Client: The target is UPF0235 protein A2Y67_01160 from the Parcubacteria group, possibly a single domain of it. The site is a patch of strands and loops, and the binder is a 93-residue helical minibinder.

Target sequence: MAEKIFHIKVVPNAKINKIVEEKDNFFKIKLNAPAIENKANLALIEFLSRHFKIAKSRIELIKGQKSRNKIVKVNL

Starting binder: SELVIEEILRIFMKMDVDEVIEDFFRENGVKDEEAIADFIFNLSKLASIEKNRENDPNYDKKRKEVMKELEKIAGIIGEELIEKLLEKLKELQ

This is the structural model for those sequences.
């Protein structure tokens, strides 16, 4: 298993969830949710779970719970 | 300017100041949340590039691209505020 740290900038209030930029563990992600609420954080974790095809429990939001700039630890 | 951004980067790499930077810009009238987020996002990219300097054959190109983006964002936010941010961050050291 490999732990990876991803830096994510969330673009909130989008019509769909989509990765719009990805390079060197830096992601810009559109979310259909406000970026600064628990709903947005859960939506992000669910989206990343589907993207990486891993259980949600392998994804931890370690920084930026109320910020557009989030840091996520992923156990792949 | 590039020199001011480099000094901000050195502090950013030593201390957890993401929230301080966000609060500073908001308190000083910056309403463009996308620009604030972009500034921090690109500081994080630049910090990562610096940490991997010795192992990255594309270091010079990557650094130049991110610094250019940071200078553009600094212009959108306001160069005087970027200078004041540096002074605020120096007070925290």
């Amino acid at each position: 298993m490999a732990e990876k740290i991803f830096h994510i900038k969330v673009v909130p209030n989008a019509k769909i969830n989509k990765i719009v930029e990805e390079k060197d563990n830096f992601f810009k992600i559109k979310l259909n949710a406000p970026a600064i609420e628990n709903k947005a954080n859960l939506a992000l974790i669910e989206f990343l779970s589907r993207h990486f095809k891993i259980a949600k429990s392998r994804i931890e939001l370690i920084k930026g719970q109320k910020s557009r700039n989030k840091i996520v630890k992923v156990n792949l | 300017s590039e020199l001011v951004i480099e000094e901000i980067l050195r502090i950013f790499m030593k201390m957890d100041v993401d929230e301080v930077i966000e609060d500073f810009f908001r308190e000083n009238g910056v309403k463009d949340e996308e620009a604030i987020a972009d500034f921090i996002f690109n500081l994080s990219k630049l910090a990562s590039i610096e940490k991997n300097r010795e192992n990255d054959p594309n270091y010079d190109k990557k650094r130049k691209e991110v610094m250019k983006e940071l200078e553009k964002i600094a212009g959108i936010i306001g160069e005087e505020l970027i200078e004041k941010l540096l002074e605020k961050l120096k007070e925290l050291q």

Consultant: The structures here are modeled, so every effect on binding is a prediction rather than a measurement. The binder's third helix lies across target Lys9, Phe26, Phe27 and Asn69, while binder Asp16 and Asp18 form salt bridges with target Lys63.

Client: What does F41Y do in that third helix?

Consultant: It ranks far worse than the start. Binder Phe41 rests against target Lys9, Phe26 and Phe27, whereas the tyrosine variant has no reliable placement. An added hydroxyl can be costly to bury, but there are no new contacts to confirm that explanation. The start remains the working design.

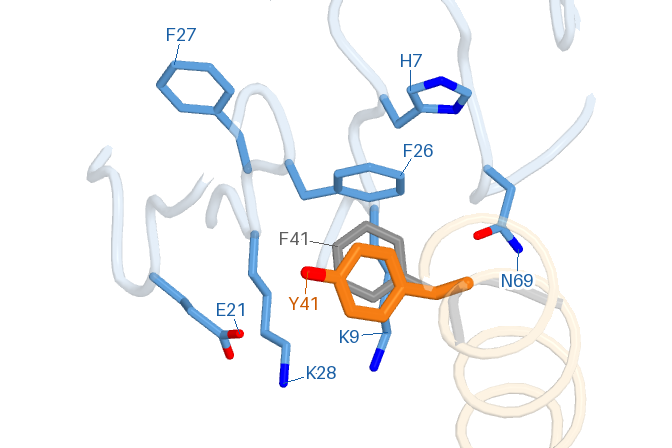
F41Y is overlaid on the earlier pose near target Lys9, Phe26 and Phe27, with the old side chain gray, the new one orange and target residues blue. These views use one predicted model apiece and draw its polar contacts as dashes; the text counts only contacts that most of the models share.

Client: And R53K, in a binder loop?

Consultant: It ranks about the same and is not kept. Both side chains are positive, and neither has a lasting contact with the target.

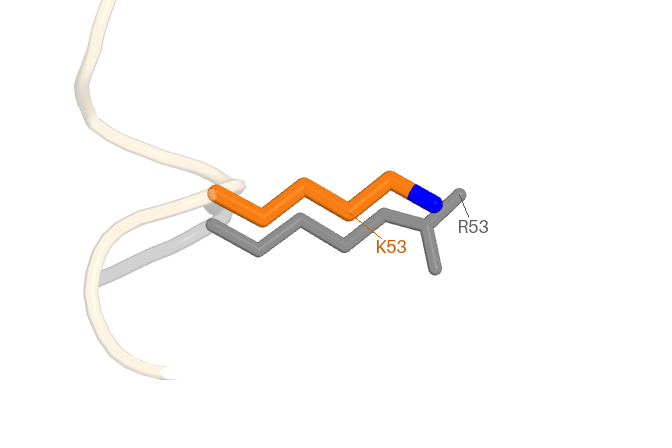
R53K is shown with no target residue near enough to draw.

Client: How does K45L fare, in the third helix?

Consultant: It is predicted to bind better and becomes the working design. Binder Lys45 pairs with target Glu21 and leans on Phe26. Leucine gives up the salt bridge but retains the ring contact, suggesting that a nonpolar neighbor for target Phe26 is worth more than that charge pair.

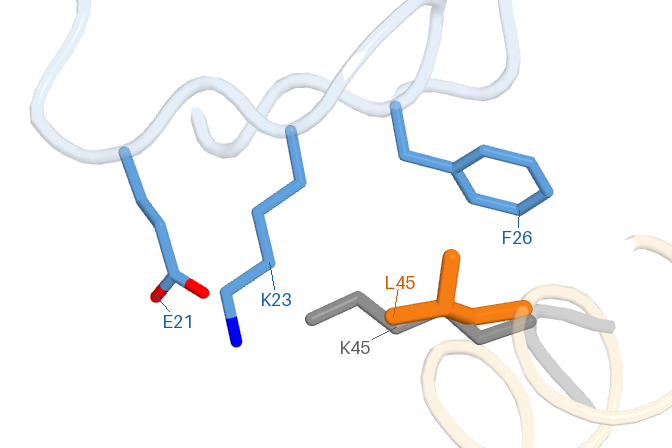
K45L is shown beside target Glu21, Lys23 and Phe26.

Client: What about E33P/F41Y/L45Y, all in the same helix?

Consultant: This variant comes out ahead in the prediction, and all three replacements carry forward. Binder Glu33 only grazes target Arg68, while Pro33 settles against it near the helix start, where proline often fits. Binder Tyr41 adds target Lys23 to the phenylalanine's contacts. Binder Tyr45 keeps target Phe26, reaches Lys23 and hydrogen-bonds to Asp24.

The broader coverage may explain the gain, though no single replacement can take the credit. F41Y, so damaging in the starting design, evidently depends on its surroundings.

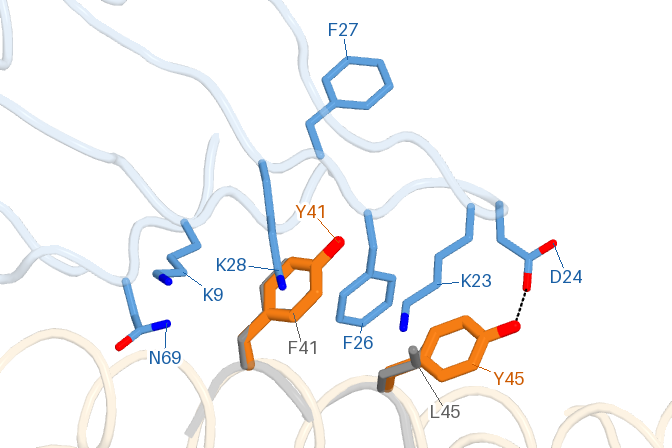
F41Y and L45Y are shown with target Lys9, Lys23, Asp24 and Phe26.

Client: What happens with L3Y/A37D/E69K?

Consultant: It is a far poorer predicted binder than the working design. Binder Ala37 nestles against target Lys9 and Arg68, with a backbone hydrogen bond to Asn69. Asp37 instead forms a salt bridge with target Lys9, and the pose shifts. Binder Phe12 and Met15 gain contacts with target Lys63, but binder Glu22, Pro33 and Glu34 lose theirs with target Ser67, Arg68 and Lys9, respectively. Binder positions 3 and 69 lie off the interface, making A37D the likeliest contributor.

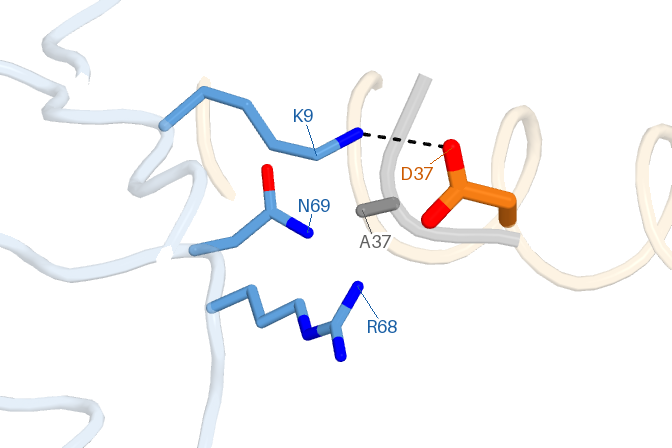
A37D is shown with target Lys9, Arg68 and Asn69.

Client: How about D38W?

Consultant: The replacement is predicted to be severely damaging. Binder Asp38, in the third helix, forms salt bridges with target Lys9 and Lys28. With tryptophan, no convincing complex emerges, plausibly because a bulky, neutral ring cannot replace an acid between two lysines.

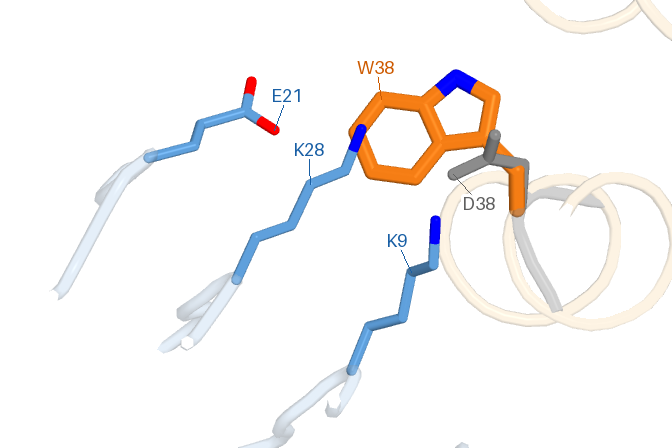
D38W is overlaid on the earlier pose near target Lys9, Glu21 and Lys28.

Client: What does S44Y give?

Consultant: It ranks better and joins the working design. Binder Ser44, farther along the third helix, touches only target Phe26, while tyrosine also reaches His7 and Ile71. Its ring probably covers aromatic and nonpolar surface that serine is too short to reach.

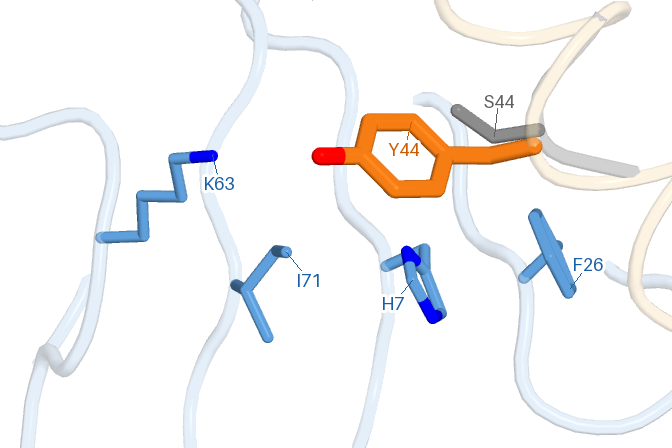
S44Y is shown among target His7, Phe26, Lys63 and Ile71.

Client: And E22S/A37V/Y45Q?

Consultant: That variant comes out far behind in the prediction, with no dependable pose. In the working design, Glu22 on the second helix hydrogen-bonds to target Ser67, and binder Tyr45 lies against target Lys23 and Phe26. Serine may fall short, glutamine removes a ring, and branched valine may crowd the spot held by binder Ala37. These effects cannot be separated.

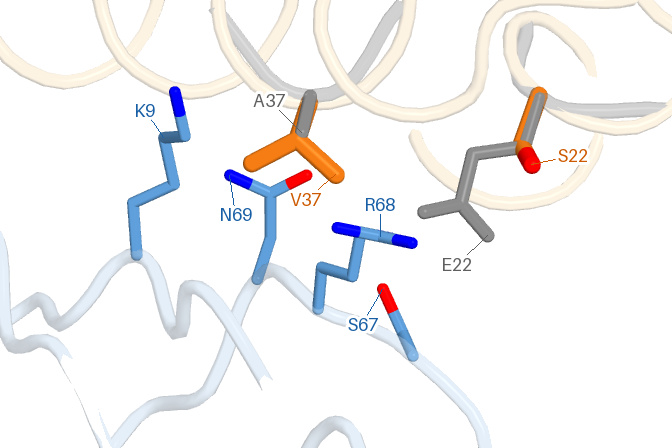
A37V and E22S are overlaid on the earlier pose near target Lys9, Ser67, Arg68 and Asn69.

Client: Where does P33Y/I40Q/Y45E land?

Consultant: It ranks far worse, and its position on the target is uncertain. Binder Pro33 normally meets target Arg68, binder Ile40 meets target Asn69, and binder Tyr45 covers target Phe26. Making two of these packing residues more polar while enlarging the other may disrupt the helix's fit.

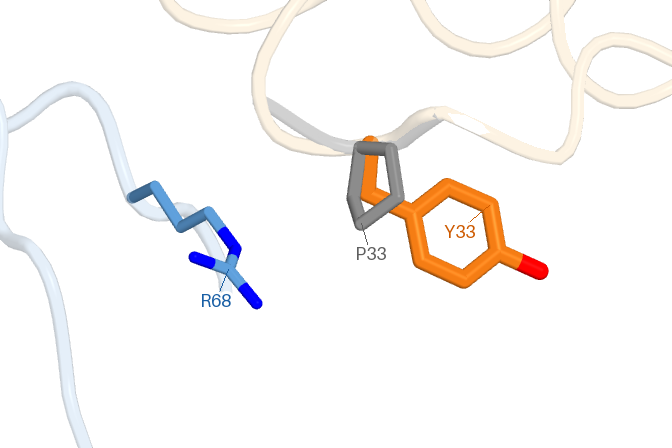
P33Y is overlaid on the earlier pose beside target Arg68.

Client: What if Y41F restores the original phenylalanine?

Consultant: It is predicted to be tolerated, with little change, and the working design keeps Tyr41. Phenylalanine loses target Lys23 and a hydrogen bond to Glu21, but gains Ile8 and retains Lys9, Phe26, Phe27 and Lys28. In this setting, the ring seems to matter more than the hydroxyl.

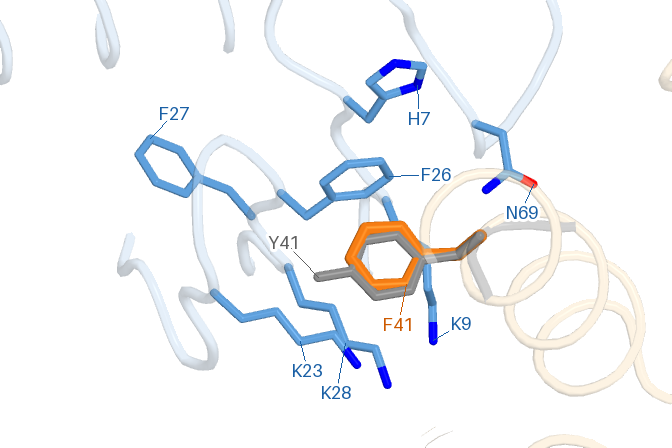
Y41F is shown with target Lys9, Lys23, Phe26, Phe27 and Lys28.

Client: How does D18R/Y41I/Y45M compare?

Consultant: It is predicted to bind far worse, and no trustworthy arrangement appears. Binder Asp18, in the second helix, pairs with target Lys63, so arginine could turn attraction into repulsion. The other replacements remove two rings from around target Phe26. Either change, or both, could be responsible.

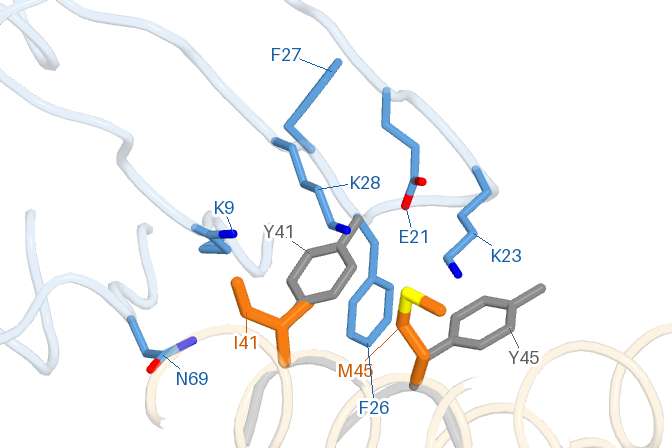
Y41I and Y45M are overlaid on the earlier pose near target Lys9, Lys23 and Phe26.

Client: And A37D by itself?

Consultant: It ranks worse. Binder Asp37 preserves alanine's contacts with target Lys9, Arg68 and Asn69, but packing is lost between binder Pro33 and target Arg68, and between binder Asp38 and target Lys9. Even beside positive residues, an acid here seems to unsettle its neighbors, perhaps because space is tight.

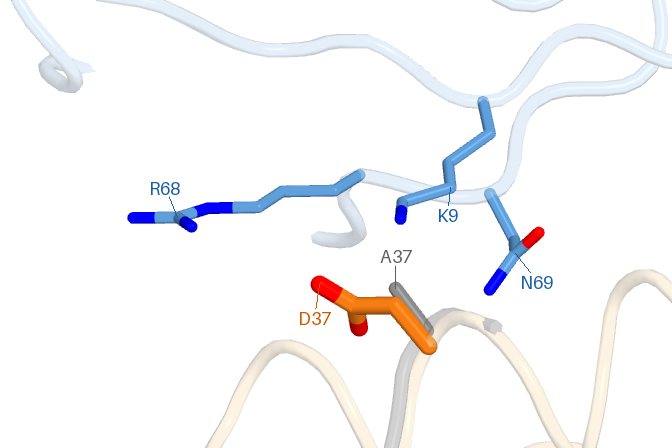
A37D is shown beside target Lys9, Arg68 and Asn69.

Client: What comes of E2K/Y41F/Y45K?

Consultant: The combination falls far behind in the prediction. Binder Lys45 regains its salt bridge with target Glu21, but the pose shifts. Binder Phe41 holds only target Lys9 and Phe26, and binder Lys62 separates from target Asp24. Since binder position 2 makes no lasting contact and Y41F alone is tolerated, suspicion falls on Y45K, possibly in combination with Y41F.

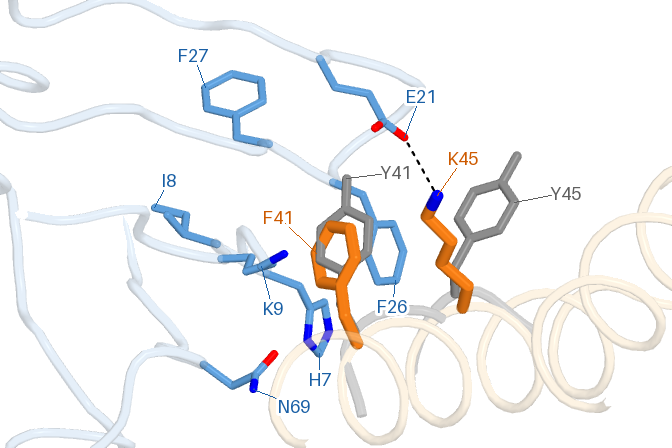
Y41F and Y45K are shown with target Lys9, Glu21 and Phe26.

Client: What about Y41W/Y44R/M67I?

Consultant: It is a much poorer predicted binder. Binder Trp41 retains the tyrosine's packing partners and hydrogen-bonds to the backbone of target Phe27, while binder position 67 stays off the interface. Binder Arg44 loses target His7 and brings a positive charge near Lys63. Repulsion is a plausible cause, though tryptophan's bulk could also contribute.

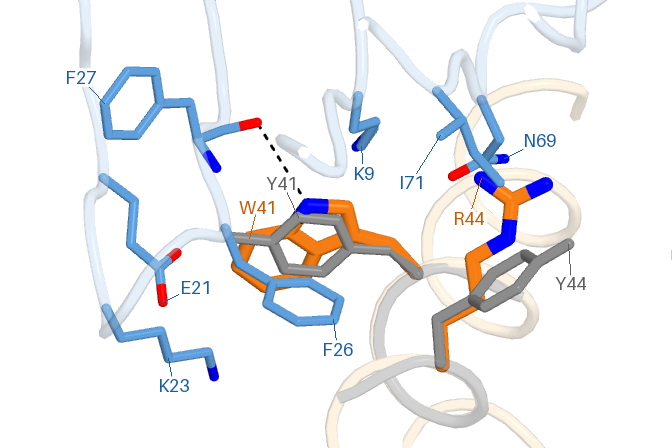
Y41W and Y44R are shown with target Glu21, Phe26, Phe27 and Ile71.

Client: How does E34Q do, early in the third helix?

Consultant: It is predicted to be very damaging. Binder Glu34 forms salt bridges with target Lys9 and Arg68. Glutamine keeps neither, and binder Ala37 also loses target Arg68. Because the two side chains are similar in size, the negative charge appears to be what matters.

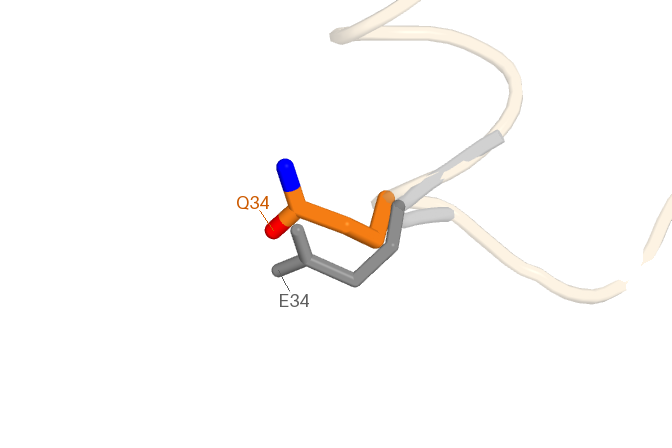
E34Q is shown with the old binder overlaid on the new pose and no target residue near enough to draw.

Client: And Y41W/Y44R/S48Y?

Consultant: This one is predicted to bind worse. Binder Tyr48 extends serine's contact with target Phe26 to Asp24 and Asn25, and binder Tyr45 gains a hydrogen bond to target Asp24. However, binder Trp41 lacks the hydrogen bond to target Glu21, and binder Arg44 again leaves target His7 and approaches Lys63. The added contacts may soften the loss, but S48Y is not isolated here.

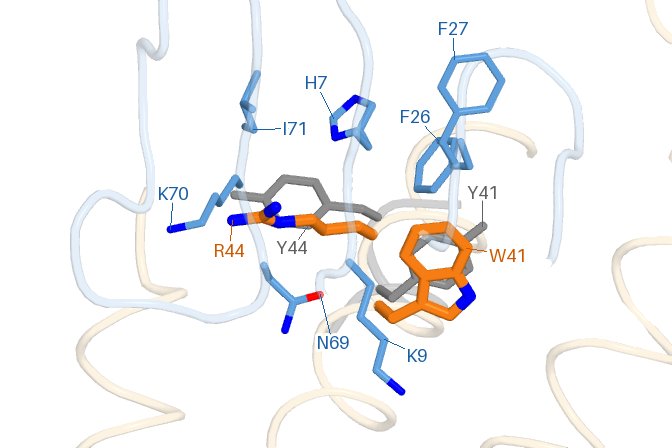
Y41W and Y44R are shown with target His7, Lys9, Phe26 and Ile71.

Client: What does E34W do?

Consultant: It ranks far worse. Binder Trp34 lies against target Val11, Pro12 and Arg68, but glutamate's salt bridges are gone. As with glutamine, losing the charge is the likely problem, and the new packing does not appear to compensate.

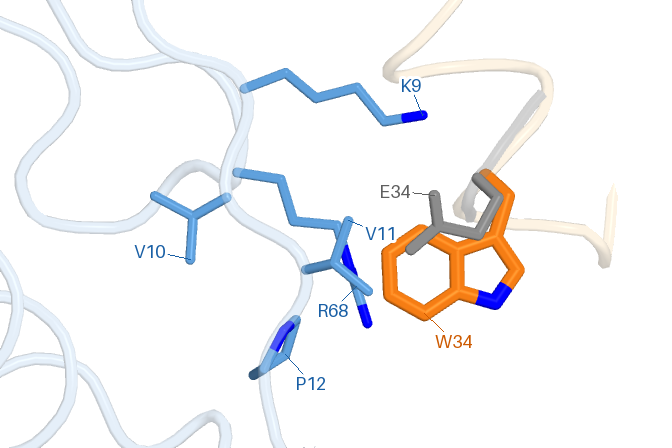
E34W is shown with target Lys9, Val11, Pro12 and Arg68.

Client: How does Y41F/Y45K/R53K turn out?

Consultant: It comes out far behind in the prediction, without a credible bound pose. Y41F and R53K each change little alone, which again points toward Y45K. Lysine removes a ring from target Phe26 and may place a positive charge near target Lys23, although a combined effect remains possible.

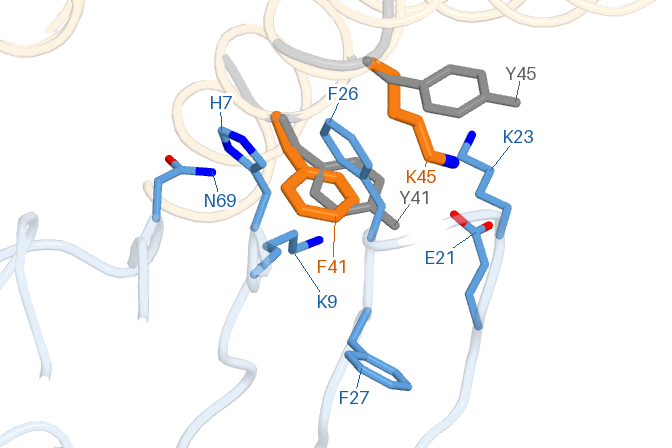
Y41F and Y45K are overlaid on the earlier pose near target Glu21, Lys23 and Phe26.

Client: Which design is best overall?

Consultant: The working design carrying E33P/F41Y/S44Y/K45Y. It ranks far better than the start, and its interface is predicted with confidence.

Final binder: SELVIEEILRIFMKMDVDEVIEDFFRENGVKDPEAIADFIYNLYYLASIEKNRENDPNYDKKRKEVMKELEKIAGIIGEELIEKLLEKLKELQ

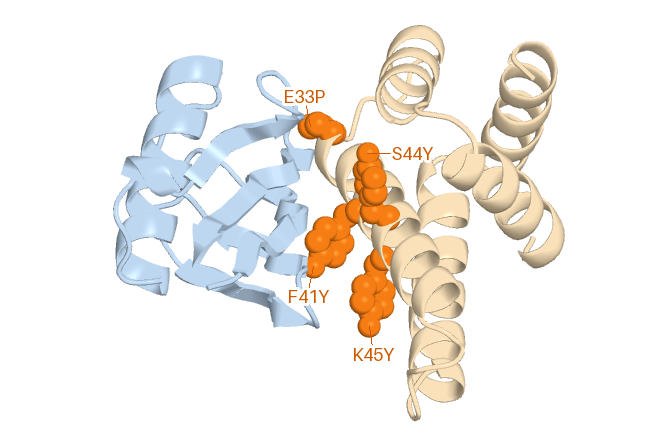
The whole final complex shows the target in pale blue and the binder in pale orange, with side chains that differ from the start as orange spheres.

Client: So what does this target want from a binder?

Consultant: The predictions favor a helix with an acidic patch followed by an aromatic one. Binder Glu34 and Asp38 supply negative charge to target Lys9, Lys28 and Arg68, with small Ala37 between them and Pro33 and Ile40 packing alongside. Rings at binder positions 41, 44 and 45 surround target Phe26. Tyrosine suits all three together, and phenylalanine also serves at 41.

At the edges, the favored design keeps binder Asp16 and Asp18 against target Lys63, binder Glu22 against target Ser67, and binder Lys62 against target Asp24, though their individual value is untested.

The predictions argue against removing the acids at binder positions 34 or 38, or placing aspartate at 37. Positive side chains also look unfavorable at 45 and, judging only from combined replacements, at 44. Extra packing appears most useful when it leaves the central salt bridges intact.